# Nanobody replacements against the regulatory protein RecX

The target was the regulatory protein RecX from a Phycisphaerae bacterium.

Target sequence: MIAKIQLGEVKQECFDAAIRLLESRLHSRAELQRKLGRKEFGGVVIGAVLDDLTRLNYIDDARFAATKALTAAQRKQHGPRRAMLELAKAGVTGETARRAVENVYEVTDSLFIARQLAQKRAERLRKLDPIVARRRLAGMLLRRGFEYETIRPVIDEVLGDVQDGTSSD

Starting nanobody, numbered sequentially rather than by an antibody scheme: QVQLQESGGGLVQPGGSLRLSCAASGSISSDYVMGWYRQAPGKQREPVAISYPGGGTSYAEPVKGRFTISRDNAQNKVYLQMNSLKPEDTAVYYCWLLILSGVLLSWGQGTQVTVSS

Folding the sequences together gives this model.
């Protein structure tokens, strides 16, 4: 009897908790599920609330993924592999994550981002032994999640400027 | 589906100016990114300028200080003010829009910019 009377109240409390979380930032469905679980709401109640939030367009994993990938590219200057890893940590994987990263990096351009990072470091790196400079730049770009196909031309452009005026410019 | 309408291209002398605009038609209620790419003959396309939600911008190095992207969120338009134009800026300029909800990328058909004496 008492449990039946309380079901609507518990669902409303869960919904309100989810709204407070969403007021601070976007969340994936998986993130909200984990945070509401830590607040000790039951799984059935959480599922119903998350379904309602999805229907009401308060959560959307595709939008979350695109926004997070955009932040990775714009503010954090990360490559697409790092953006994919961070999405997976937030519980967004598969086609949703791949589509978001592909479309975001199509327009923000991995080469453009990697070049900006490398150019900021160019004067310091050119003072080093050429082999050491190339290894350090490559390692930095790899850790930020760029692929070798992006890294190699950037290194050649930035560090090749010092070596020989006969290179293809 | 969102349609993009570009305008403002043309022929201009070196040192001249042009203003490109791109308008998105349709109902767009979510956050989106708009920007410009260009493709010169025989070259790969390259980014030119990006306008982010919330007012951030980014520019390709060859155009910094000469080009300014601006945005009218109320009308879903983006502008590219192009000053101190050089022959190297000759290209087809493409507008694009990325709607974050649903991750929907749209491209314009391009507008020709020619910088020649």
């Amino acid at each position: 009897m008492i449990a039946k009377i309380q079901l609507g109240e518990v669902k409303q409390e869960c919904f309100d908790a989810a709204i407070r979380l969403l007021e601070s930032r976007l969340h994936s469905r998986a993130e909200l599920q984990r945070k509401l679980g830590r607040k000790e709401f039951g799984g059935v109640v959480i599922g119903a609330v998350l379904d309602d939030l999805t229907r009401l367009n308060y959560i959307d994993d595709a939008r979350f993924a695109a926004t997070k990938a955009l932040t990775a590219a714009q503010r954090k200057q990360h490559g697409p592999r790092r953006a994919m890893l961070e999405l997976a940590k937030a519980g967004v994987t598969g086609e949703t994550a791949r589509r978001a990263v592909e479309n975001v990096y199509e327009v923000t351009d991995s080469l453009f981002i990697a070049r900006q990072l490398a150019q900021k470091r160019a004067e310091r790196l050119r003072k080093l032994d050429p082999i050491v400079a190339r290894r350090r730049l490559a390692g930095m770009l790899l850790r930020r999640g760029f692929e070798y196909e992006t890294i190699r031309p950037v290194i050649d452009e930035v560090l090749g400027d010092v070596q020989d005026g006969t290179s293809s410019d | 589906q969102v349609q993009l309408q570009e305008s403002g291209g043309g022929l201009v002398q070196p040192g001249g100016s042009l203003r490109l605009s791109c308008a998105a038609s349709g109902s767009i209620s979510s956050d989106y990114v708009m920007g410009w790419y260009r493709q010169a003959p025989g070259k790969q396309r390259e980014p030119v300028a990006i306008s982010y939600p919330g007012g951030g911008t980014s520019y390709a190095e060859p155009v910094k200080g000469r080009f300014t992207i601006s945005r009218d969120n109320a009308q879903n338009k983006v502008y590219l003010q192009m000053n101190s134009l050089k022959p190297e800026d000759t290209a087809v300029y493409y507008c694009w829009l990325l709607i974050l909800s649903g991750v929907l990328l749209s491209w314009g058909q391009g507008t020709q910019v020619t910088v020649s004496s």

All structures and outcomes here are a model's predictions, unverified by experiment.

## Trial 1: Leu98Val and Leu105Ile

Leu98Val with Leu105Ile, both in CDR3, ranked far lower than the starting design, which served as the first reference. Binder Leu98 had rested against target Val104, and binder Leu105 against target Glu106 and Val107. The variant could not be placed reliably. Both new side chains remained hydrophobic but branched closer to the backbone, so shape may have mattered.

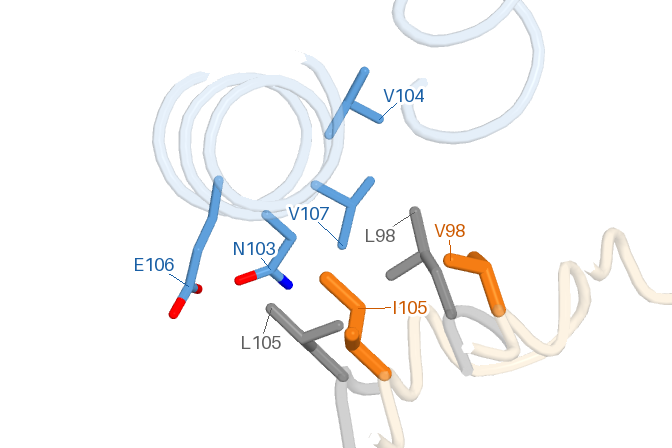
Leu98Val and Leu105Ile near target Asn103, Val104, Glu106 and Val107, with old side chains gray, new ones orange and target residues blue. Only one of the repeated predictions is pictured each time, with dashes for its possible hydrogen bonds; the text follows the consensus of the predictions, so the two can differ.

## Trial 2: Leu100Ile and Ser101Thr

The CDR3 pair Leu100Ile and Ser101Thr was computed to be highly unfavorable. In the reference, Leu100 lay against target Ala66, and Ser101 hydrogen-bonded to target Asp60. Threonine kept a hydroxyl, yet no dependable binding arrangement emerged. Adjacent beta-branched residues may have restricted the loop's shape.

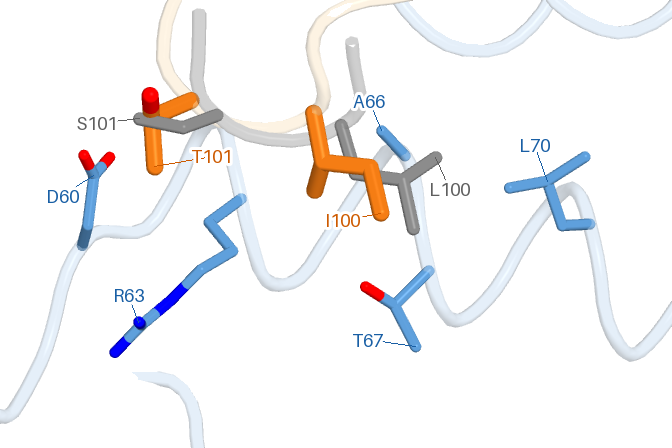
Leu100Ile and Ser101Thr beside target Asp60, Arg63 and Ala66.

## Trial 3: Val33Pro and Gly56Asn

With Val33Pro in CDR1 and Gly56Asn in CDR2, predicted affinity decreased sharply. Binder Val33 had made a hydrophobic contact with target Leu70, while Gly56 had no consistent partner. The variant's position was uncertain. Proline constrains the backbone and removes an amide hydrogen, which could have disturbed the structure around position 33.

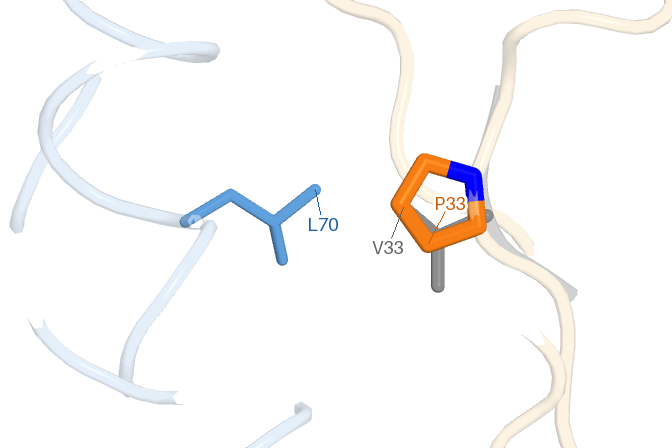
Val33Pro near target Leu70, with the variant overlaid on the earlier design's pose.

## Trial 4: Ser101Arg and Leu105Trp

Ser101Arg and Leu105Trp made the nanobody much less likely to bind, by the model. Arginine might in principle have paired with target Asp60, the serine's partner, and tryptophan offered more surface than leucine to target Glu106 and Val107. However, no convincing complex formed, perhaps because one of these larger side chains fitted poorly.

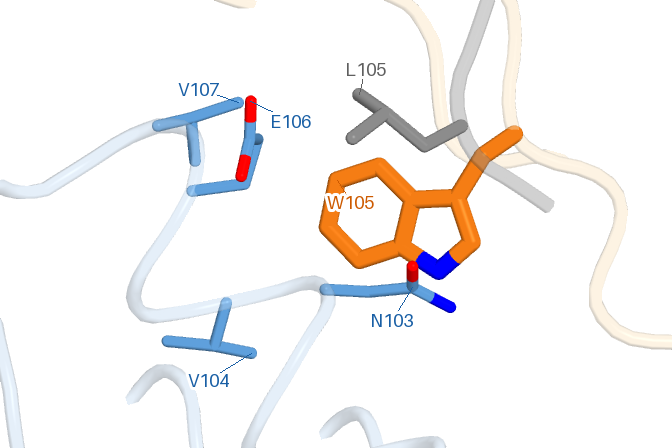
Leu105Trp beside target Asn103, Val104, Glu106 and Val107.

## Trial 5: Ser58Asp and Val103Tyr

Ser58Asp in CDR2 and Val103Tyr in CDR3 were predicted to be severely damaging. Binder Ser58 had no lasting target contact. Binder Val103, in contrast, nestled among target Ala62, Ala66, Arg99, Ala100 and Asn103, and its backbone hydrogen-bonded to that asparagine. The variant found no reliable position. A tyrosine ring plausibly overfilled this recess between helices, though the added charge at 58 could also have contributed.

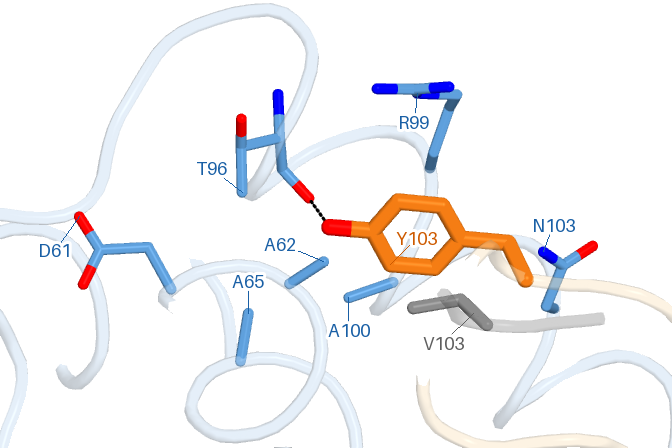
Val103Tyr among target Ala62, Arg99, Ala100 and Asn103.

## Trial 6: Tyr52Asn and Leu105Tyr

Combining Tyr52Asn in CDR2 with Leu105Tyr ranked far below the reference. The binder's Tyr52 ring had covered target Leu70 and Gln74, a job for which small, polar asparagine seemed ill suited. The leucine against target Glu106 and Val107 changed too, and without a trustworthy arrangement the effects could not be separated.

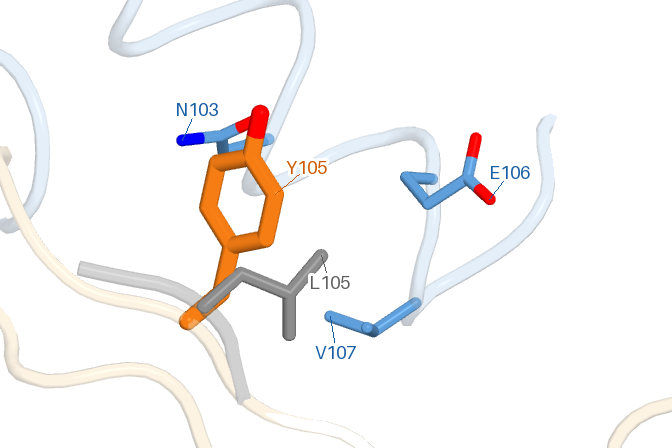
Leu105Tyr near target Asn103, Glu106 and Val107, with the variant superimposed on the earlier design's pose.

## Trial 7: Ile50His and Ser101Asp

Ile50His in CDR2 with Ser101Asp was computed to be unfavorable. Binder Ile50 had only grazed target Val107 and Thr108, whereas histidine hydrogen-bonded to the Val107 backbone and pressed against target Thr108 and Phe112. Meanwhile, binder Asp101 lost the serine's bond to target Asp60 and merely brushed target Arg63. Repulsion between the aspartates may have outweighed the histidine's new contacts.

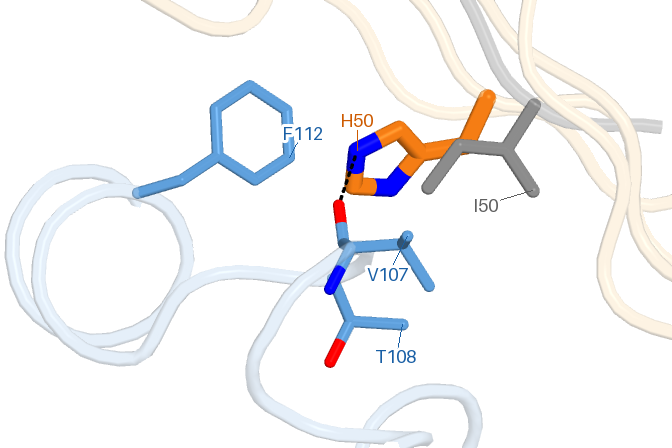
Ile50His beside target Val107, Thr108 and Phe112.

## Trial 8: Ser58Tyr and Leu100Asp

Predicted affinity decreased greatly with Ser58Tyr and Leu100Asp, and the model could not settle on a complex. The first replacement added bulk where there had been no stable contact. The second put a charge where leucine had met target Ala66, whose methyl group could offer a carboxylate little compensation for losing water.

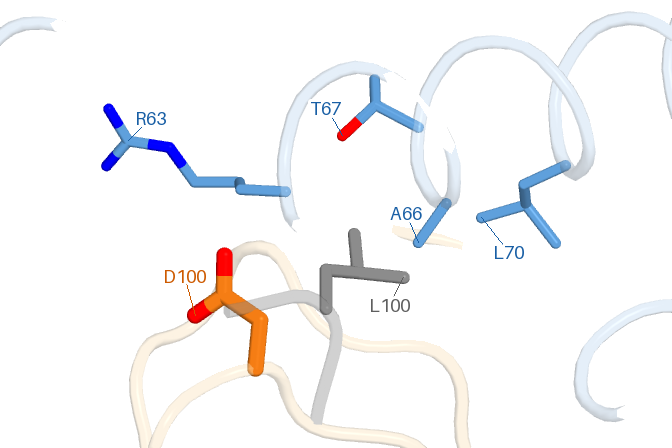
Leu100Asp near target Arg63, Ala66, Thr67 and Leu70, with the variant overlaid on the earlier design's pose.

## Trial 9: Trp96Phe and Ser101Trp

Trp96Phe and Ser101Trp, both in CDR3, ranked far lower. The nanobody adopted a different pose, in which Phe96 met target Leu70 instead of the tryptophan's partner, target Val107. Binder Trp101 found no lasting contact to replace the serine's bond to target Asp60. Either the smaller ring at 96 or the bulk at 101 could have destabilized the original arrangement.

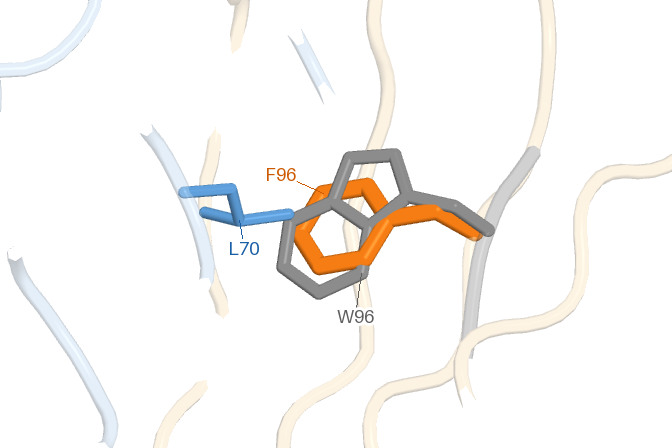
Trp96Phe near target Leu70, with the old binder superimposed on the new pose.

## Trial 10: Tyr52Ile and Ser101Ile

Tyr52Ile together with Ser101Ile was predicted to be very damaging. Binder Ile52 retained the contact with target Leu70 but no longer reached target Gln74. Binder Ile101, lacking a hydroxyl, only skimmed target Asp60 and Arg63. Hydrophobic bulk was probably a poor match for that charged patch. The starting design was still the reference.

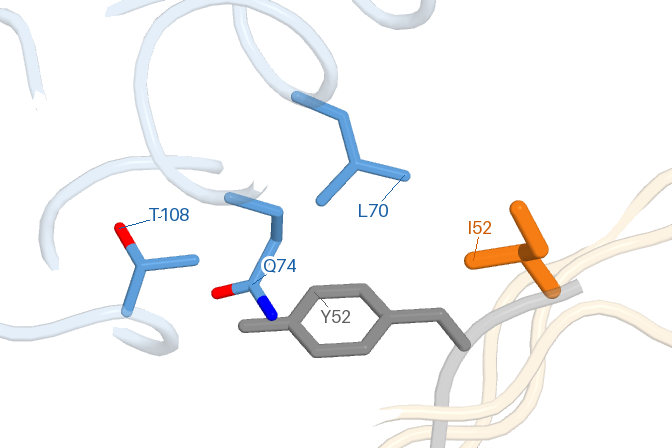
Tyr52Ile near target Leu70, Gln74 and Thr108.

## Trial 11: Ser58Thr and Val103Ala

Ser58Thr and Val103Ala ranked higher, and both were carried forward in a new reference. Binder Thr58 lightly touched target Gln74, where serine had no regular partner. Binder Ala103 gave up the valine's contacts with target Ala62 and Ala66, but still sat against target Arg99 and Ala100 and kept its backbone bond to target Asn103. Together with the tyrosine result, this suggested a tight recess suited to a small side chain, although the threonine may have shared the credit.

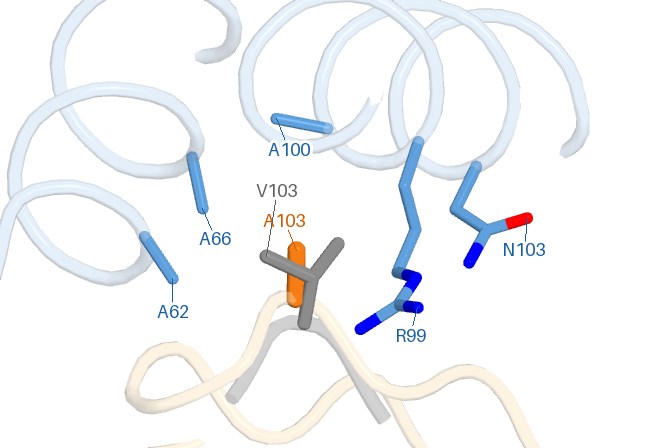
Val103Ala among target Ala62, Ala66, Arg99, Ala100 and Asn103.

## Trial 12: Tyr52Phe and Leu105Tyr

Tyr52Phe with Leu105Tyr was less likely to bind than the new reference, by the model, and was not kept. Binder Phe52 contacted target Leu70 and Gln74, whereas the tyrosine in this reference met only Gln74. Binder Tyr105 preserved the leucine's contacts with target Asn103, Glu106 and Val107, so a ring could fit there.

Elsewhere, binder Tyr37 shifted its hydrogen bond from the backbone of target Glu106 to that of Val107. Binder Trp107 lost contact with Glu106, while binder Leu100 regained target Ala66. These mixed changes did not clearly explain the decline.

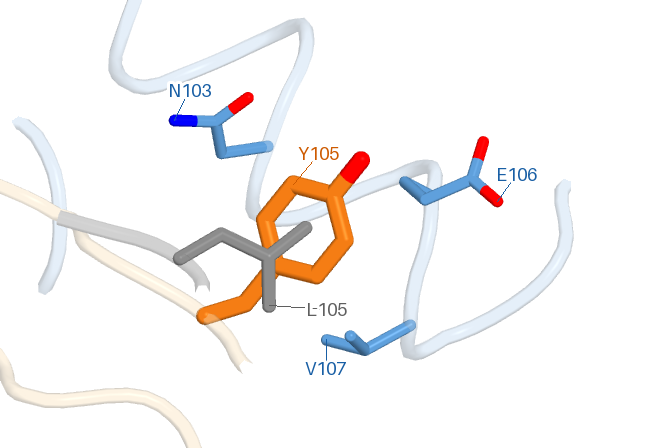
Leu105Tyr against target Asn103, Glu106 and Val107.

## Trial 13: Tyr32Gly and Leu104Thr

Tyr32Gly in CDR1 and Leu104Thr in CDR3 were computed to be favorable, and both entered the reference. Binder position 32 had no persistent contact before or after, and Thr104, like leucine, only grazed target Arg99 and Asn103. Binder Leu100 came to rest on target Ala66, while the bond from binder Ser101 to target Asp60 disappeared, so it was evidently dispensable. The benefit may have been indirect, through loop shape or less exposed hydrophobic surface.

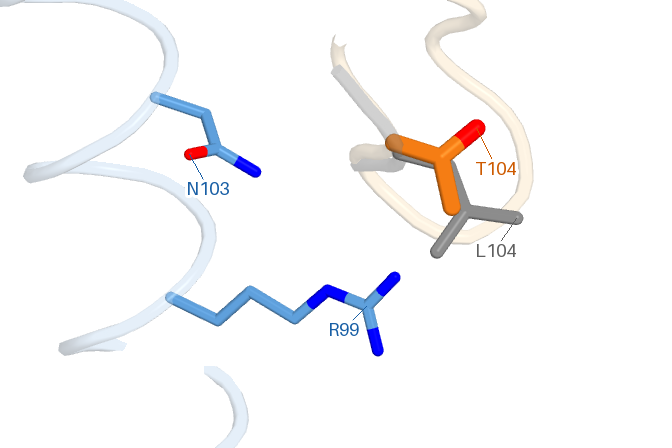
Leu104Thr near target Arg99 and Asn103.

## Trial 14: Leu100Tyr and Leu105Met

Leu100Tyr and Leu105Met were predicted to be strongly damaging, leaving the reference unchanged. The binder's leucines had lain against target Ala66 and against target Asn103, Glu106 and Val107, respectively. A rigid ring and a flexible, unbranched chain may have matched those surfaces less well, but no dependable complex emerged to show how.

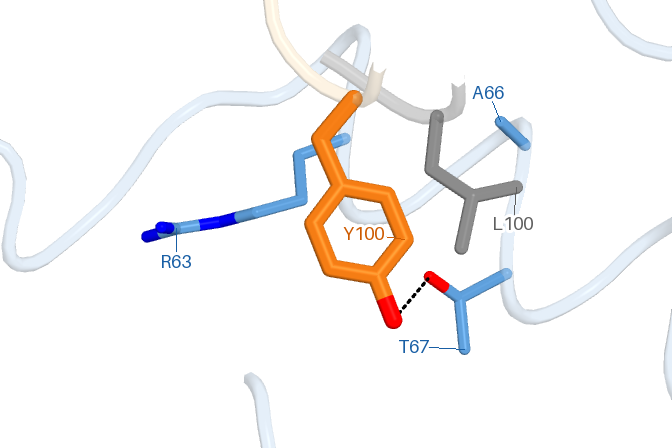
Leu100Tyr near target Arg63, Ala66 and Thr67.

## Trial 15: Gly56Ser and Ile99Gln

With Gly56Ser in CDR2 and Ile99Gln in CDR3, predicted affinity increased, and both were kept. Unlike glycine, binder Ser56 hydrogen-bonded to target Gln74. Binder position 99 remained without a regular partner, although neighboring Leu98 gained contact with target Asn103. The serine's bond was a plausible cause, but it was never tested apart from the glutamine.

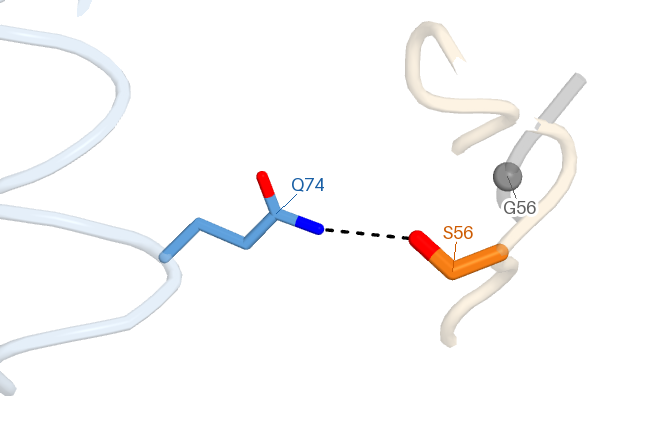
Gly56Ser beside target Gln74.

## The resulting design

The best design came from trial 15 and carried Tyr32Gly, Gly56Ser, Ser58Thr, Ile99Gln, Val103Ala and Leu104Thr. It ranked far higher than the start, with a confidently predicted interface.

Final sequence: QVQLQESGGGLVQPGGSLRLSCAASGSISSDGVMGWYRQAPGKQREPVAISYPGGSTTYAEPVKGRFTISRDNAQNKVYLQMNSLKPEDTAVYYCWLLQLSGATLSWGQGTQVTVSS

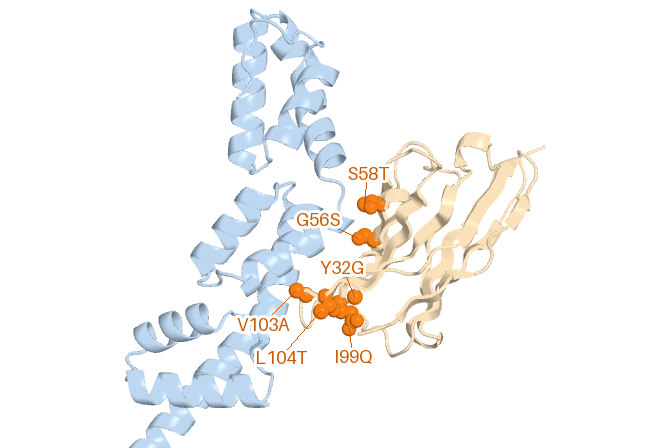
The whole final complex, with the target pale blue, the binder pale orange and side chains that differ from the start as orange spheres.

## What the predictions favor against RecX

The predictions favored hydrophobic coverage of the target's helices. Binder Leu100 met target Ala66, while binder Val33 and Tyr52 covered target Leu70. Binder Leu98 lay against target Asn103 and Val104, and binder Tyr37, Trp96, Leu105 and Trp107 gathered around target Val107. Binder Pro47 rested on target Asp109. A small residue at binder position 103 suited the recess by target Ala100, with the backbones of binder Gly102 and Ala103 bonding to target Arg99 and Asn103, respectively.

Polar contacts completed the modelled interface. Binder Asp31 and Arg45 formed salt bridges with target Arg63 and Glu106, respectively, the Tyr37 hydroxyl bonded to the Glu106 backbone, and binder Ser56 bonded to target Gln74. Small or polar residues appeared to suit the peripheral binder positions 32, 58, 99 and 104, although aspartate at 58 belonged to a much lower-ranked variant.

The predictions argued against a ring at binder position 103, side chains larger than serine at 101, and replacing Val33, Tyr52, Trp96 or the leucines at 98, 100 and 105, even conservatively. Because every trial paired replacements, these preferences remain inferences about individual positions.